The target is a PRD domain-containing protein from Avibacterium, possibly represented here by a single domain. The site is mostly helical, with an adjoining loop, and mixes aromatic, aliphatic and polar side chains. The binder is an antibody Fv. All structures and changes in binding come from prediction, with nothing measured.

Target: MRLQQQLTFLLQRKLIDEEIVQWMLHIRDHLHTQWHADVESPQVFMLFNHFAMALGRIKRGYAAHPLAQEILAEMQSAVVFPQVFQRHIELMQLIPLAIPDSEQTHFMANIYALSLSQPQILD

Starting design: VH: EVQLVESGGGLVQPGGSLRLSCAASGFNFDDYAMSWVRQAPGKGLEWVSVIIAYDTTYYADSVKGRFTISRHNSKNTLYLQMNSLRAEDTAVYYCARGWSLMDVWGQGTTVTVSS VL: DIVMTQSPSFLSASVGDRVTITCRASQGINELFLAWYQQKPGKAPKLLIYAASFLQSGVPSRFSGSGSGTEFTLTISSLQPEDFATYYCQQGSFSQPPTFGQGTKLEIK

H: and L: mark the binder's heavy and light chains, each numbered sequentially. Residues without a prefix belong to the target.

## Round 1: L:F94Y

L:F94 in CDR-L3 lies against I89, M92, Q93 and Q104, and its backbone hydrogen-bonds to that of I99. Binding-wise, the L:F94Y variant is predicted to be severely impaired. It has no reliable pose, which suggests that the added hydroxyl is hard to accommodate in the starting interface.

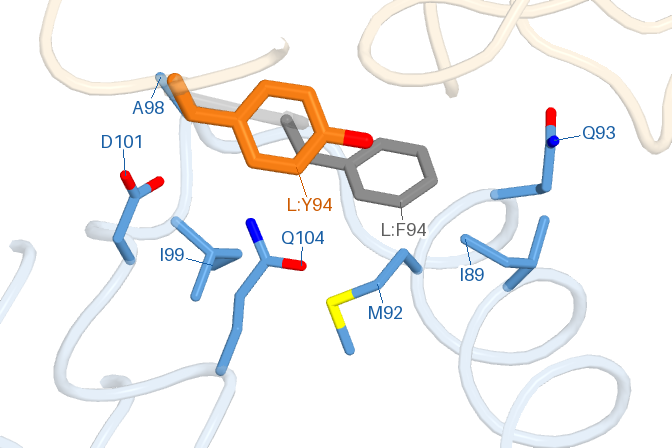
L:F94Y near I89, M92 and Q93, with the old side chain gray, the new one orange and target residues blue. In every panel, a dashed line is a polar contact in that particular model; only those that persist from model to model count as bonds in the text.

## Round 2: H:A33G

H:A33 in CDR-H1 rests against Q93. In our computational screen, H:A33G leaves binding about the same and is not kept. The glycine backbone hydrogen-bonds to Q93, perhaps offsetting the lost methyl group.

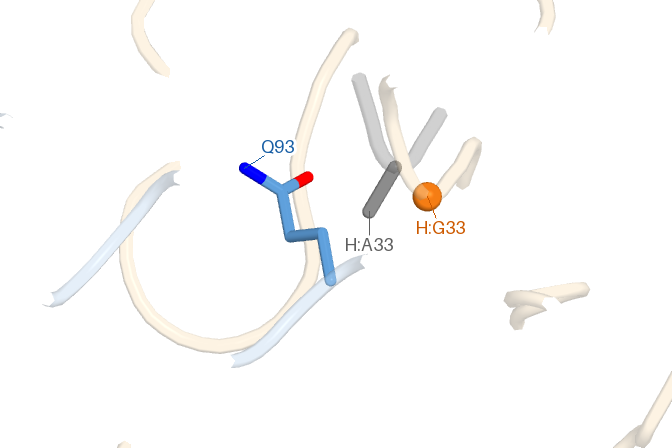
H:A33G beside Q93.

## Round 3: H:N28G

H:N28 in CDR-H1 only grazes Q34. According to the prediction, H:N28G makes the binder no better or worse at holding the target, so it is set aside. Glycine makes no lasting contact, but there was probably little to lose.

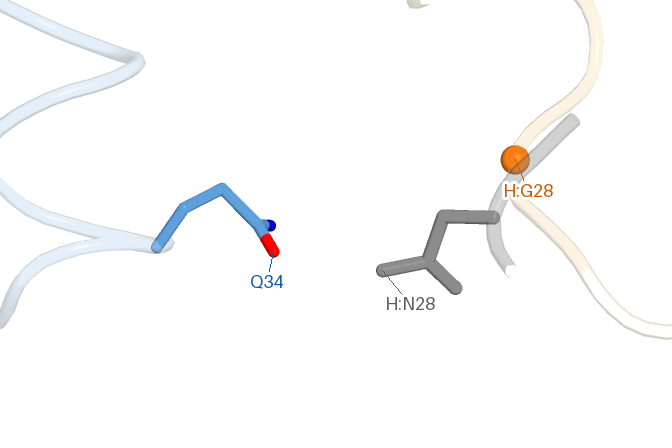
H:N28G near Q34.

## Round 4: H:I52P

H:I52 in CDR-H2 leans on P96 in the target's loop. The computed verdict on H:I52P is that it is probably a much worse binder. No dependable pose emerges. Proline removes a backbone NH and restricts the chain, so it may distort CDR-H2.

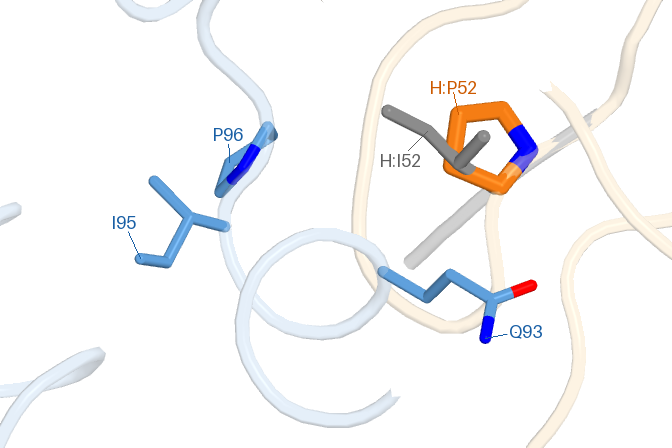
H:I52P laid onto the earlier design's pose, with Q93, I95 and P96.

## Round 5: H:D31E, H:Y54H and L:F33V

H:D31 in CDR-H1 brushes H30 and Q93. H:Y54 in CDR-H2 contacts W23 and P96 and hydrogen-bonds to H26, while L:F33 in CDR-L1 meets F85 and Q104. With all three substitutions, the target is expected to find the binder a far looser partner. The pose is uncertain. Shrinking two aromatic side chains could cost packing on both chains, but no single substitution can be blamed.

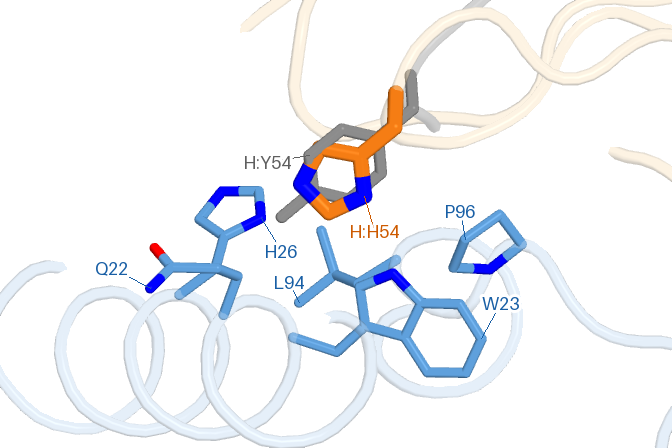
H:Y54H among Q22, W23, H26 and P96.

## Round 6: L:F94W

This round enlarges the ring that sits against I89, M92, Q93 and Q104. Predicted binding of the L:F94W variant is badly impaired, and it cannot be placed with confidence. As with tyrosine, the starting interface seems to have little room for more than phenylalanine.

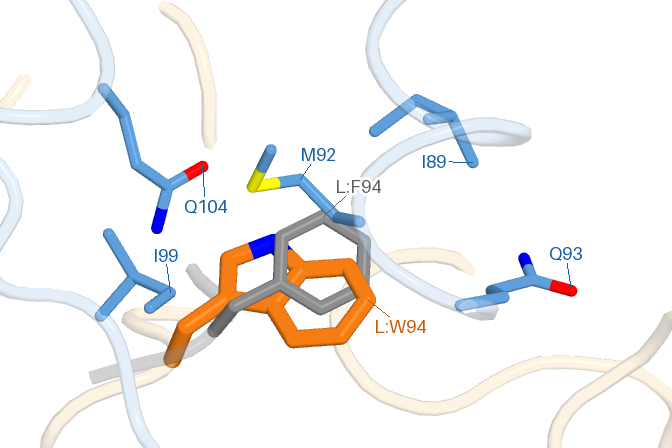
L:F94W with I89, M92, Q93 and Q104.

## Round 7: H:A33G and L:L32R

H:A33 touches Q93, and L:L32 in CDR-L1 nestles among Q76, F81, F85 and M108. Our screen predicts that the pair greatly weakens binding, leaving no trustworthy pose. Since H:A33G alone is neutral, the arginine is the likely cause: it brings a long, charged side chain to a mostly hydrophobic patch.

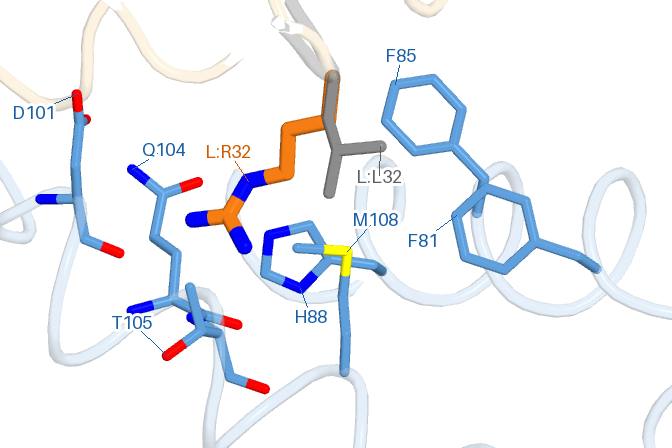
L:L32R laid onto the earlier design's pose, near F81, F85 and M108.

## Round 8: H:A33G, H:T56S and L:F94Y

H:A33 contacts Q93, H:T56 in CDR-H2 contacts P96, and L:F94 lies against I89, M92, Q93 and Q104. According to the prediction, these substitutions make the binder far worse at holding the target, with no reliable pose. L:F94Y does as much alone in this background, so little can be learned about H:T56S.

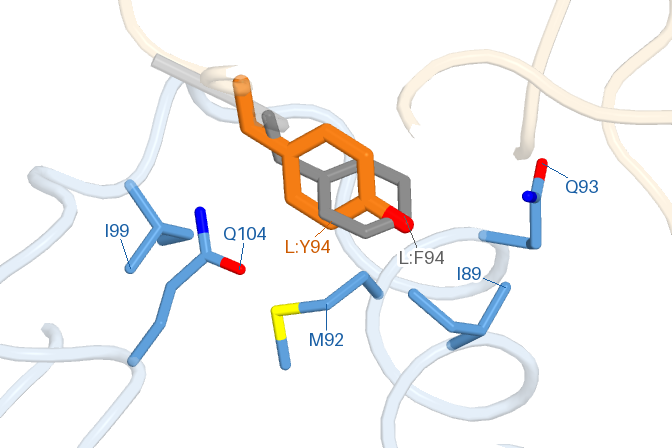
L:F94Y with I89, M92, Q93 and I99.

## Round 9: L:E31D

L:E31 in CDR-L1 has only a glancing contact with Q76. The computation marks L:E31D as probably a better binder, and it becomes the working design. The shorter aspartate has no steady contact with the target. Elsewhere H:Y54 gains Q22, while H:T56 loses P96 and L:S95 loses P100. The binder may settle a little differently, but these contacts do not clearly explain the gain.

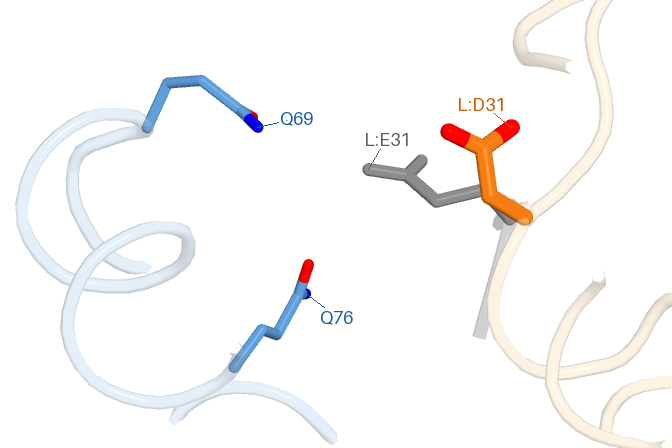
L:E31D near Q69 and Q76.

## Round 10: L:F54M and L:S93A

L:F54 in CDR-L2 sits against F81 and P82, and L:S93 in CDR-L3 hydrogen-bonds to D101. If both substitutions are made, the target is predicted to find a much looser partner than the working design. Methionine keeps F81 but loses P82, and alanine, lacking a hydroxyl, only skims D101 and Q104. L:L32 also loses F85. Lost ring packing, the lost hydrogen bond or both could be responsible.

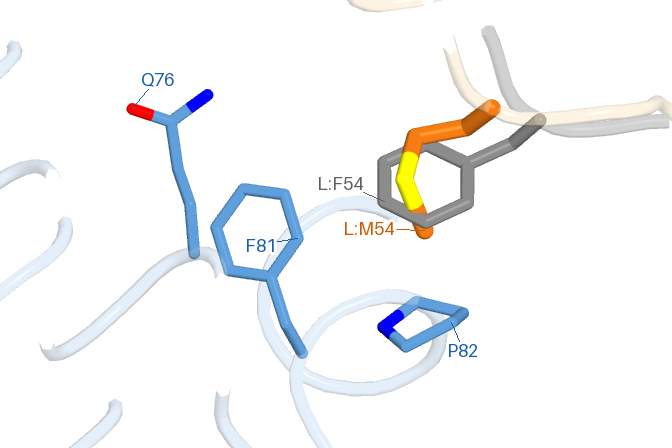
L:F54M beside F81 and P82.

## Round 11: H:A33G, H:Y54F and H:G98N

In the working design, H:A33 touches Q93 and hydrogen-bonds to it through the backbone. H:Y54 contacts Q22, W23 and P96 and hydrogen-bonds to H26, and H:G98 in CDR-H3 hardly reaches Q93. In the prediction, this variant's binding is greatly improved, and all three substitutions are carried forward.

H:N98 now lies against Q93 and hydrogen-bonds to it, while H:G33 keeps the backbone bond. H:F54 rests on W23, H26 and P96 without needing a hydroxyl. H:I52 shifts from P96 to Q93, H:A53 gains a backbone-to-backbone bond with Q93, and H:T56 regains P96. A closer fit around Q93 is a plausible reason, though no substitution is isolated as the cause.

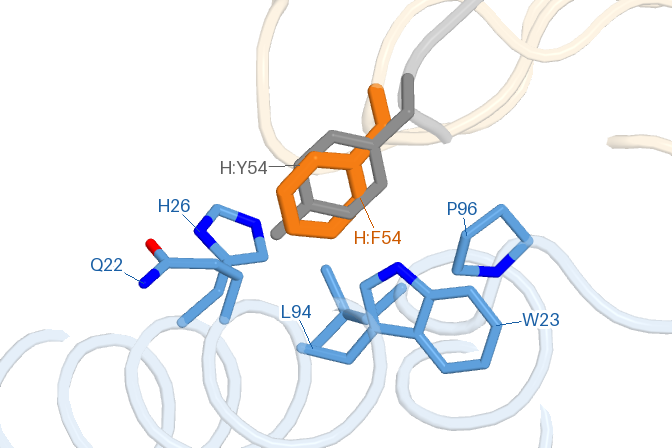
H:Y54F with W23, H26 and P96.

## Round 12: H:Y32R and L:F94Y

H:Y32 in CDR-H1 has no steady target contact, and L:F94 now rests on I89, M92 and Q93. In our computational screen, the pair strengthens binding, and both substitutions join the working design.

H:R32 just reaches Q93, and L:Y94 keeps M92 and Q93 but leaves I89. Nearby in CDR-H1, H:N28 gains contact with Q34 and H:D31 gains a hydrogen bond to H26. Tyrosine is tolerated here, unlike in rounds 1 and 8. Position L:94 had already lost its contacts with I99 and Q104, so a shifted fit may leave room for the hydroxyl. Whether the tyrosine itself helps is unresolved.

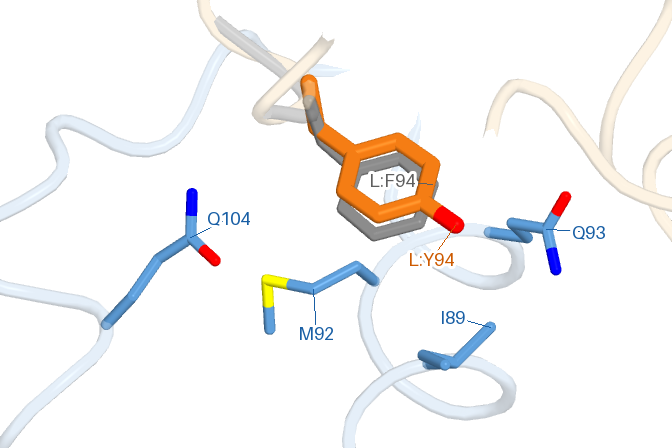
L:F94Y beside I89, M92 and Q93.

## Round 13: H:L101D, L:N30Q and L:Y94L

H:L101 in CDR-H3 covers F85 and I89, L:N30 in CDR-L1 hydrogen-bonds to the target's D101, and L:Y94 meets M92 and Q93. By the prediction, these substitutions leave the binder far worse at holding the target. The aspartate loses I89 and puts a charge beside F85. The longer glutamine touches D101 without a hydrogen bond, and the leucine merely brushes A98. Any of these changes could contribute.

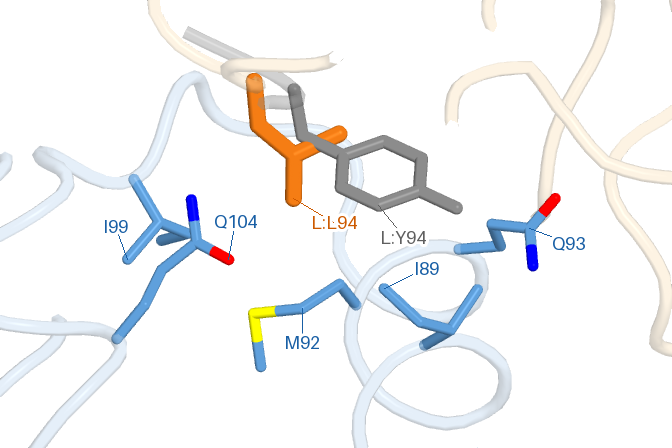
L:Y94L with I89, M92, Q93 and I99.

## Round 14: L:L32Y

L:L32 sits among F81, F85 and M108. The predicted verdict on L:L32Y is a much worse binder. Tyrosine keeps those neighbors and adds a hydrogen bond to Q76, so the contacts do not explain the drop. Taken with round 7, the result suggests that this patch accommodates a compact hydrophobic side chain better than a larger, more polar one.

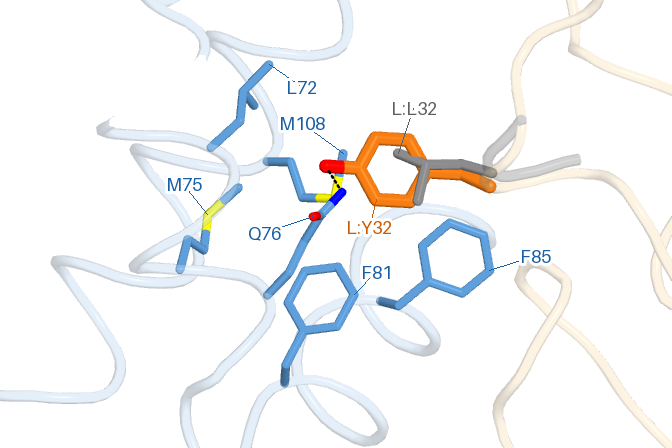
L:L32Y among Q76, F81, F85 and M108.

## Round 15: H:F54S, H:T56A and L:Y94R

H:F54 spans Q22, W23, H26 and P96, H:T56 touches P96, and L:Y94 lies on M92 and Q93. With these substitutions engineered in, the target is expected to find the binder a far looser partner.

Serine and alanine both keep P96, but the ring's contacts with Q22, W23 and H26 are gone. New polar contacts appear: H:S54 bonds backbone to backbone with Q93, L:R94 hydrogen-bonds to the backbone of M92, I95 and L97, and H:R32 forms a salt bridge with E90. These apparently cannot offset the lost aromatic packing and the hydrogen bonds lost from H:D31 to H26 and H:W99 to Q93.

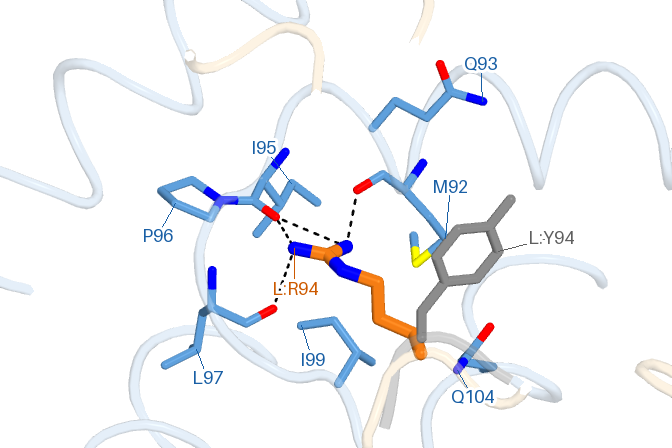
L:Y94R with M92, I95 and L97.

## What the target wants

The best design overall comes from round 12 and carries H:Y32R, H:A33G, H:Y54F, H:G98N, L:E31D and L:F94Y. It is predicted to bind far better than the start, with a confidently modelled interface.

Final design: VH: EVQLVESGGGLVQPGGSLRLSCAASGFNFDDRGMSWVRQAPGKGLEWVSVIIAFDTTYYADSVKGRFTISRHNSKNTLYLQMNSLRAEDTAVYYCARNWSLMDVWGQGTTVTVSS VL: DIVMTQSPSFLSASVGDRVTITCRASQGINDLFLAWYQQKPGKAPKLLIYAASFLQSGVPSRFSGSGSGTEFTLTISSLQPEDFATYYCQQGSYSQPPTFGQGTKLEIK

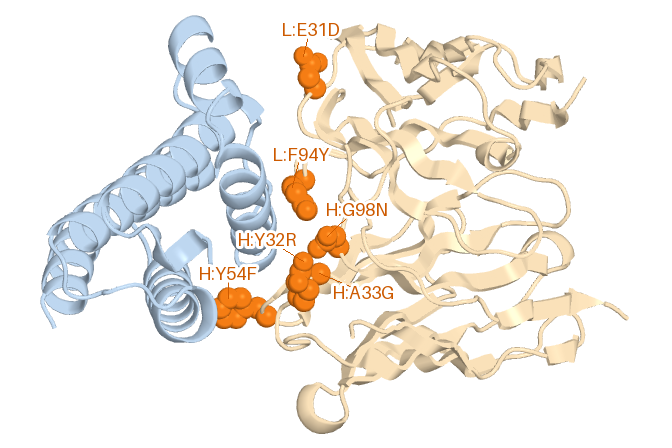
The final complex, with the target pale blue, the binder pale orange and the side chains that differ from the start as orange spheres.

The predictions favor hydrophobic cover for the helical face around F81, F85, I89 and M108: leucines at L:32 and H:101, and aromatic rings at L:33, L:50 and L:54. They also favor phenylalanine at H:54 against W23, H26 and P96, and phenylalanine or tyrosine at L:94 against M92 and Q93, with tyrosine tolerated only in the later background.

Among polar contacts, the favored design surrounds Q93 with hydrogen bonds from H:N98 and the backbones of H:A53 and H:W99. Short polar side chains serve D101 (L:N30 and L:S93) and H26 (H:D31). Many of these preferences rest on combined substitutions or modelled contacts alone.

The predictions argue against proline at H:52, arginine or tyrosine at L:32, and tryptophan at L:94 in the starting background. They also disfavor combinations that strip rings from the interface or put charge on its hydrophobic face, and extra hydrogen bonds do not appear to make up for a poorer fit.